# A nanobody against a thioredoxin family protein

The surface this nanobody covers on its target, a thioredoxin family protein, is mostly loops, including the one bearing the family's Cys-x-x-Cys motif, with some helix and strand alongside. All structures and binding effects described here come from computation, and none has been measured.

Target sequence: MNVGIVFFGASWCRPCKAAWPLTQRMAEEFGVALDYVDVEYGDNRANDVTAIPTVRAYDEHGDMVAEIRGNVSQGQLDAFFGELS

Starting nanobody: QVQLVESGGGLVQAGGSLRLSCAASESISSFQAVGWFRQAPGPEREFVATIFLRSGSTYYRNSVKGRFTISRDNAKNTVYLQMNNMKPEDTAVYYCAAVRLSRLNPDMFEIYWGQGTQVTVSS

Folding the sequences together gives this model.
């Protein structure tokens, strides 16, 4: 499955700052694209985000196929990326 | 159960003014920040203005600086967007959003969105 990953956060969000490098490492290891989207600066994908940090995977059709909503830990990322293979 | 209700939208002539209100069901001092966003037909939702409620610091999209002012009234649990010298390109549905640290999970912030209020600027 060819997927893109989006990390939703904000510059003042301490949990986001902790989770971002973990997410970057996982995306690099899996060879998938990763975007950072600041929820205060417009991107349509953030329109229905109700928690930060949030991590989503979208397939080549633009459909969301996986999500971590808040509490983005290494364990959560391991499960999230494991479901994408 | 936080609810945000926008009001004050409507039809205005170019060069006119409107003031939007965002009324919260809880004390606004419980939020880290409150902001305004807008979405015109077709284009993506865009940031307009934010106020950080502890510091009082404000931030604006460049295209609205000097025309729009975000403010708050803690006693009324309300954040305002004063929009002056309005232009047709300001036509959009305006949403307020509030963000705060989750009480149950300190590793995330919760975001609450209002339902939106229509603003139309006629030429």
């Amino acid at each position: 499955m060819n997927v893109g990953i989006v990390f939703f956060g904000a510059s003042w969000c301490r949990p986001c700052k902790a989770a971002w490098p973990l997410t970057q490492r996982m995306a690099e290891e899996f060879g998938v694209a990763l975007d950072y989207v600041d929820v205060e600066y417009g991107d349509n994908r953030a329109n229905d985000v109700t928690a930060i940090p949030t991590v989503r995977a979208y397939d080549e059709h633009g459909d969301m196929v996986a999500e971590i909503r808040g509490n983005v830990s290494q364990g959560q990322l391991d499960a999230f990326f494991g479901e994408l293979s | 159960q936080v609810q945000l209700v926008e009001s004050g939208g409507g039809l205005v002539q170019a060069g006119g003014s409107l003031r939007l209100s965002c009324a919260a069901s809880e004390s606004i001092s419980s939020f880290q920040a409150v902001g305004w966003f807008r979405q015109a037909p077709g284009p993506e939702r865009e940031f307009v203005a934010t106020i950080f409620l502890r510091s009082g610091s404000t931030y604006y999209r460049n295209s609205v600086k000097g025309r729009f002012t975000i403010s708050r009234d803690n006693a009324k649990n309300t954040v305002y967007l004063q929009m002056n010298n309005m232009k047709p390109e300001d036509t959009a549905v305006y949403y307020c959003a509030a963000v705060r640290l989750s009480r149950l999970n300190p590793d995330m912030f919760e975001i609450y969105w209002g339902q939106g209020t229509q603003v139309t600027v006629s030429s």

Residues are numbered sequentially along each chain, with no antibody scheme. On the target, the covered loops include W12, C13, V39, E40, V49 to P53, G70 and N71. Every substitution is in the binder, and each mutant is compared with the reference, the leading design at that point.

## E110D

Q: What happens when E110D shortens an acidic side chain in CDR3?

A: Predicted affinity is far lower, and the starting design remains the reference. Binder E110 only grazes target T50 and A51, yet with aspartate the model cannot place the nanobody reliably. The charge is the same, so glutamate's reach or its backbone preferences may matter.

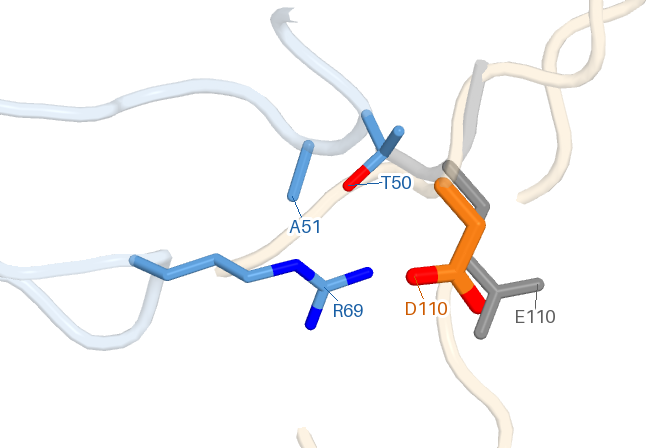
E110D beside target T50, A51 and R69, with the old side chain in gray, the new one in orange and target residues in blue. In every panel, a dashed line is a polar contact in that particular model; a bond that most other predictions lack is treated as absent in the text.

## F52V, F109I and E110F

Q: How does the binder take F52V in CDR2 together with F109I and E110F in CDR3?

A: By the model, it is far less likely to bind, so all three are dropped. Binder F52 and F109 both rest against target W12. F109 also meets target C13, P15 and I52, with a backbone-to-backbone hydrogen bond to I52. The mutant has no dependable docking position. Losing aromatic rings around W12 could be responsible, but so could losing the glutamate.

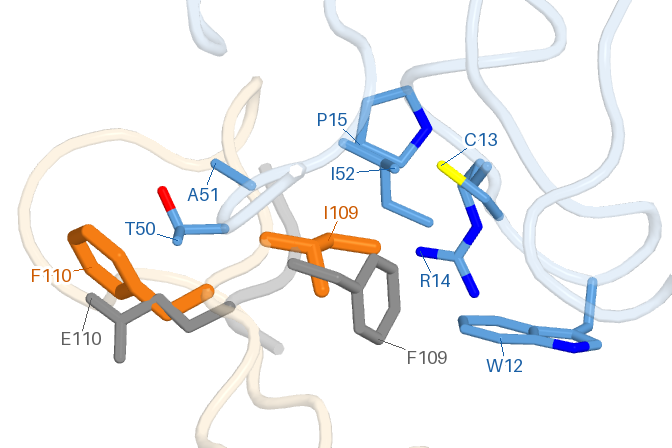
F109I and E110F with target W12, C13, P15 and T50 to I52.

## Q32M

Q: What does Q32M do in CDR1?

A: Predicted affinity is about the same, and glutamine stays. Either side chain lies against target W12, so a greasier neighbour for the tryptophan brings no evident gain here.

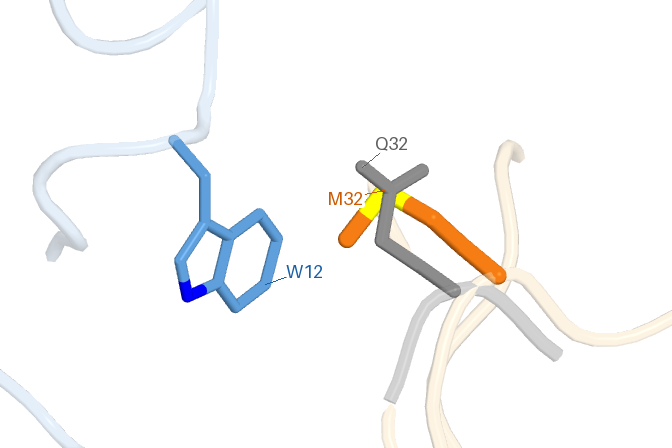
Q32M beside target W12.

## M108E

Q: What if M108E puts a charge into CDR3?

A: The mutant is much less likely to bind, by the model, and is set aside. Binder M108 sits against target A51 and G70, whereas glutamate leaves the complex without a trustworthy arrangement. Alanine and glycine offer no countercharge, so stripping water from a carboxylate here is plausibly costly.

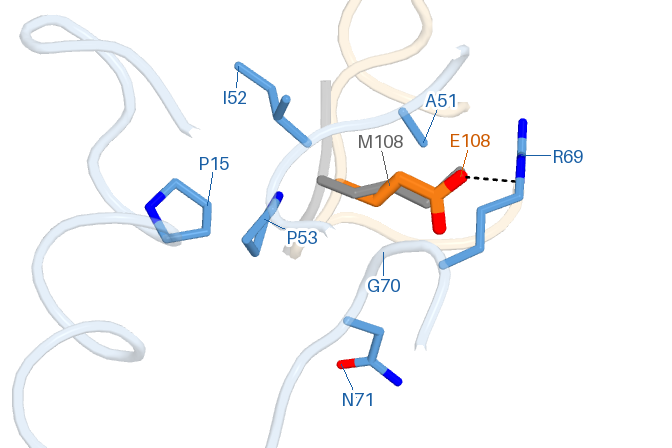
M108E among target A51, R69, G70 and N71.

## M108Y

Q: And an aromatic ring at the same position, M108Y?

A: Predicted affinity is probably lower, so methionine stays. Tyrosine keeps the contacts with target A51 and G70 and adds N71, but binder Q32 loses touch with target W12. The rigid ring may shift the nanobody in a way that flexible methionine avoids.

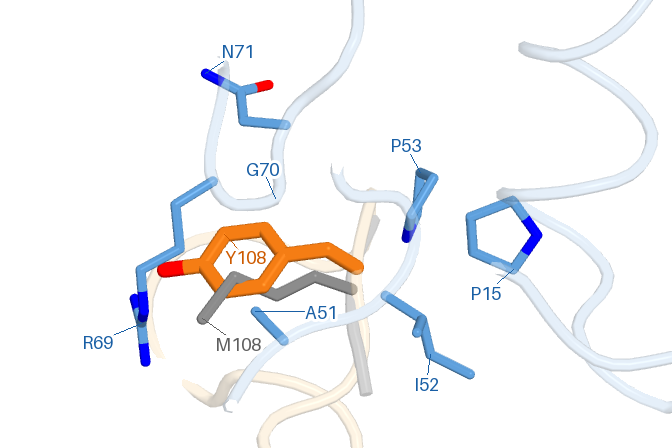
M108Y among target A51, R69, G70 and N71.

## Q32K

Q: Back in CDR1, how does Q32K compare?

A: By the model, this mutant is more likely to bind, and it becomes the reference. Lysine leans on target W12 just as glutamine does, so the contacts alone do not explain the gain. A positive charge can attract the face of an aromatic ring, which could explain why lysine helps where neutral methionine does not.

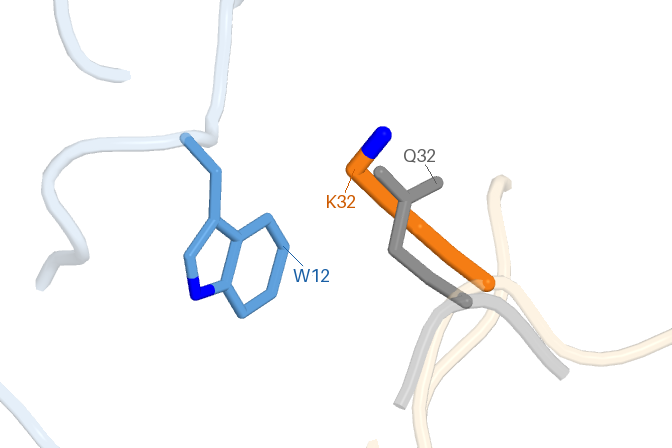
Q32K beside target W12.

## F52L

Q: What follows from F52L in CDR2?

A: Predicted affinity is lower, and phenylalanine is retained. Binder F52 lies against target W12, while leucine makes no lasting contact with the target. A backbone hydrogen bond linking binder R45 and target N44 also disappears. Leucine is hydrophobic too, so the ring's reach or flat shape seems to be what counts.

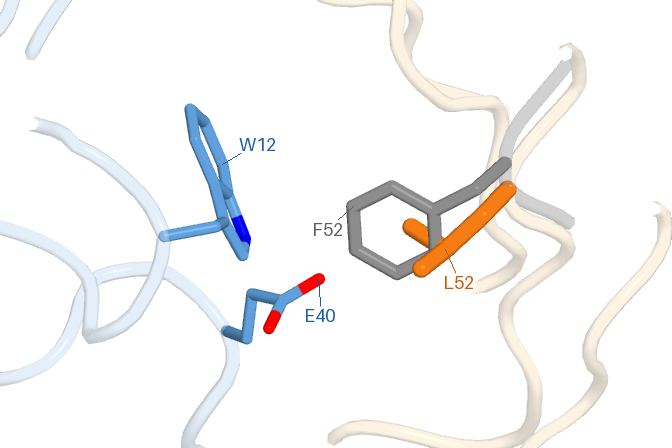
F52L with target W12 and E40.

## I111T

Q: How does CDR3 respond to I111T?

A: Predicted affinity falls steeply, and the reference stands. Binder I111 nestles against target V39 and T50, and its backbone hydrogen-bonds to that of T50. With threonine, the model finds no convincing complex. Threonine keeps the branching but is smaller and polar, suggesting that the backbone pairing needs nonpolar bulk beside it.

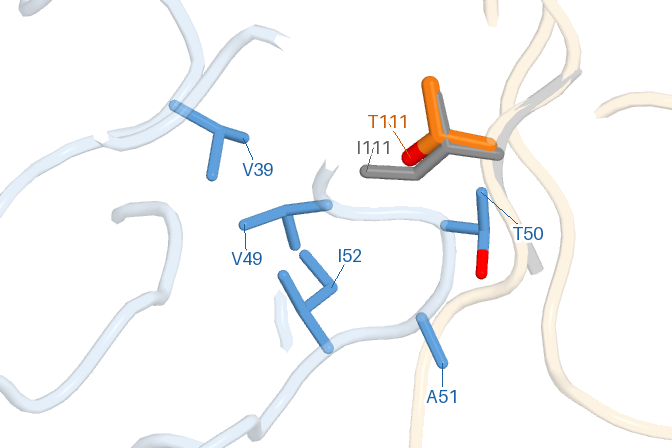
I111T, overlaid on the reference pose, with target V39 and V49 to I52.

## D107R

Q: What does reversing a CDR3 charge with D107R do?

A: The model makes this mutant far less likely to bind, and it is discarded. Binder D107 merely brushes target P15, P53 and N71, but with arginine the nanobody's placement becomes uncertain. Both size and charge change, so the cause is unclear.

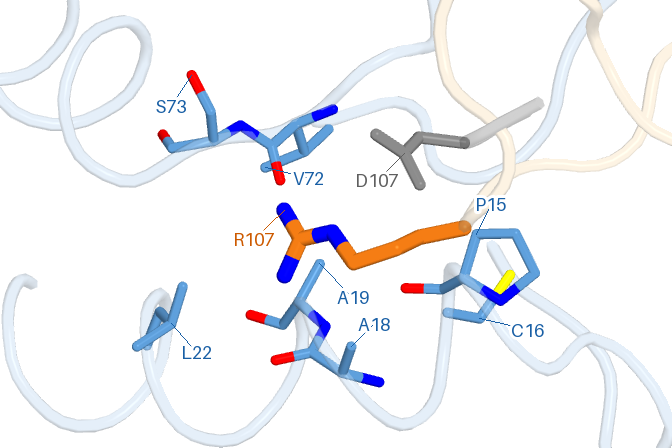
D107R, overlaid on the reference pose, with target P15, C16, A19 and V72.

## D107P

Q: What about a compact, rigid residue there, D107P?

A: Predicted affinity is again far lower, so aspartate stays. Its light contacts give way to an unresolved binding position. Proline is small, so excess bulk is unlikely to be the shared problem.

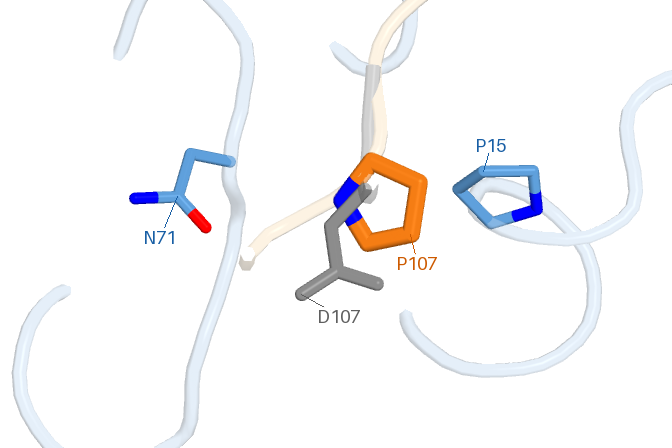
D107P, overlaid on the reference pose, with target P15 and N71.

## D107N

Q: How does D107N, which swaps the acid for its amide, fare?

A: It is far less likely to bind, by the model, and is not kept. Asparagine has nearly the same shape, yet no reliable complex emerges. This points to the carboxylate itself, perhaps as a brace for the CDR3 loop, since its faint target contacts do not explain the loss.

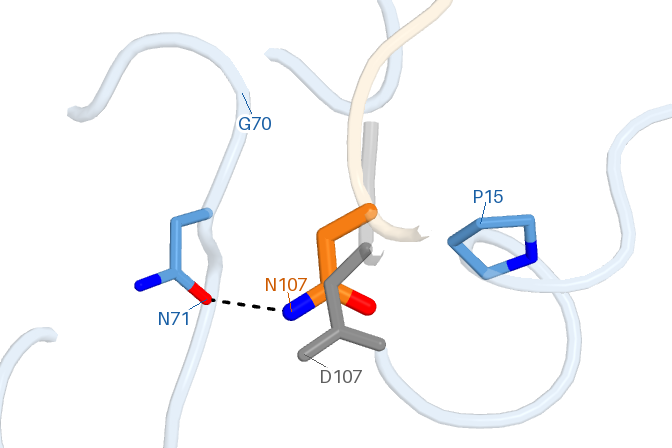
D107N near target P15, G70 and N71.

## M108D

Q: What comes of M108D, a short acid in place of methionine?

A: Predicted affinity is much lower, leaving the reference unchanged. Binder M108 now rests on target G70, and aspartate, like glutamate, gives no credible docking. The site appears to reject negative charge at either length.

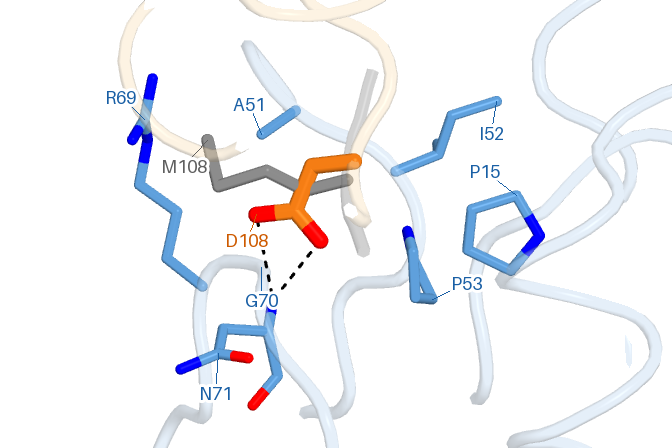
M108D among target A51, R69, G70 and N71.

## D107F

Q: What does a hydrophobic ring, D107F, bring?

A: By the model, binding becomes far less likely, so D107 remains. Phenylalanine might cover more of target P15 than aspartate does, but the model settles on no clear placement. The four very different replacements all lack the negative charge, the simplest inferred cause.

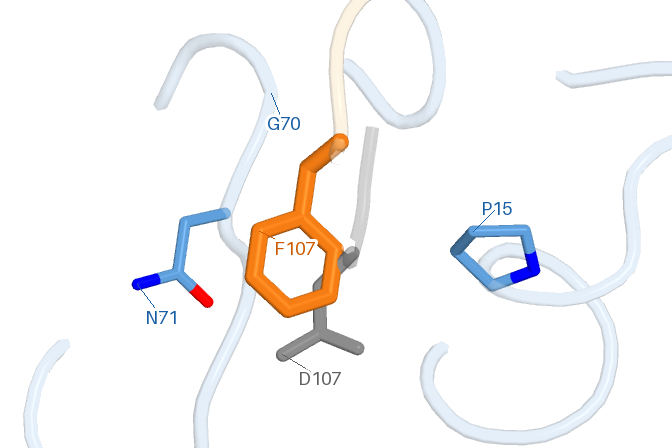
D107F near target P15, G70 and N71.

## V99F

Q: What happens when V99F enlarges a side chain early in CDR3?

A: Predicted affinity is higher, and the mutant, carrying K32 and F99, is the new reference. Valine touches target W12, while phenylalanine spans W12 and V39. Elsewhere, binder F47 gains contact with target E40, binder T50 hydrogen-bonds to that same glutamate, and binder I111 reaches target V49. The ring probably fills spare room and helps seat the neighbouring surface.

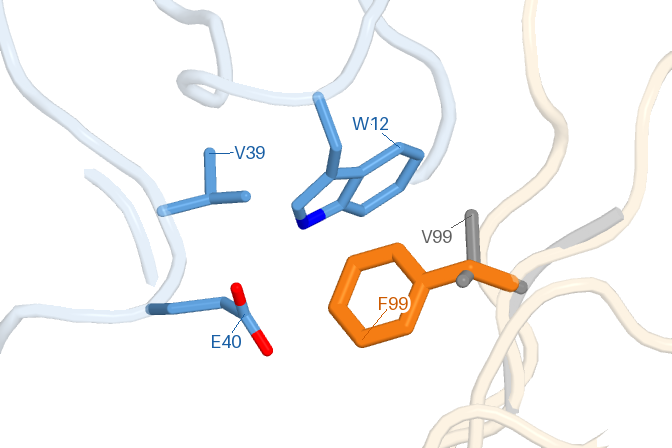
V99F with target W12, V39 and E40.

## S55D, R100Q and F109Y

Q: How do S55D in CDR2 and R100Q and F109Y in CDR3 act together?

A: The mutant is more likely to bind, by the model, and all three enter the reference. Binder positions 55 and 100 have no persistent target contact before or after. Y109 keeps phenylalanine's contacts with target W12, C13, P15 and I52, including the backbone hydrogen bond. The contacts therefore leave the gain unexplained. The added hydroxyl or the more negative net charge could contribute, but no single substitution can be credited.

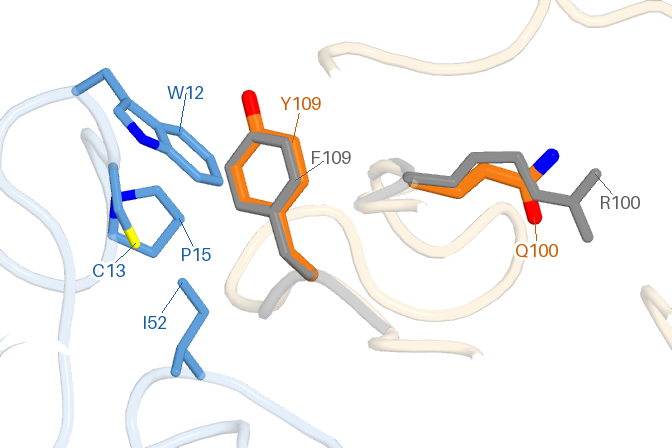
F109Y and R100Q with target W12, C13, P15 and I52.

## A33P

Q: What is the effect of A33P in CDR1?

A: Predicted affinity is essentially unchanged, and alanine stays. Binder A33 has no stable hold on the target, whereas proline touches target W12, and binder F99 picks up target I52. Extra contacts need not improve a design.

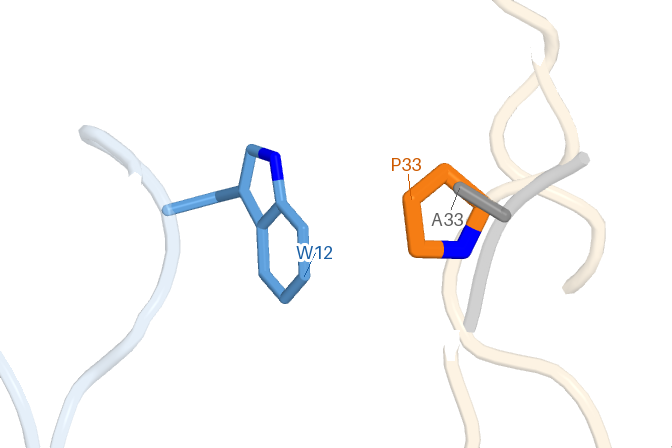
A33P beside target W12.

## What the target wants from a binder

The best design overall carries Q32K, S55D, V99F, R100Q and F109Y. Its predicted affinity is far higher than that of the starting nanobody, and its interface is modelled with confidence.

Final nanobody: QVQLVESGGGLVQAGGSLRLSCAASESISSFKAVGWFRQAPGPEREFVATIFLRDGSTYYRNSVKGRFTISRDNAKNTVYLQMNNMKPEDTAVYYCAAFQLSRLNPDMYEIYWGQGTQVTVSS

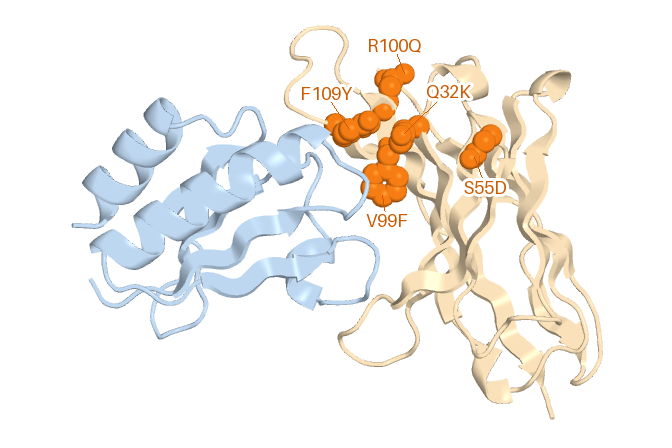
The whole final complex, with the target in pale blue, the binder in pale orange and side chains that differ from the start as orange spheres.

The predictions favor surrounding target W12 with a lysine at binder position 32 and aromatic rings at 52, 99 and 109. Binder Y109 and I111 pair their backbones with target I52 and T50, and position 111 appears to need a substantial nonpolar side chain.

Nearby, the model prefers aspartate at binder 107, methionine at 108 against target G70, and glutamate at 110, which forms a salt bridge with target R69 in the final design. Binder F37, F47 and T50 meet target E40, while binder R45 and W113 hydrogen-bond to the backbones of target N47 and V49, though none of these binder positions is varied here.

The predictions argue against acids at binder 108, and probably tyrosine there, as well as leucine at 52 and threonine at 111. They also argue against replacing D107 or shortening E110, however slight those residues' contacts first appear.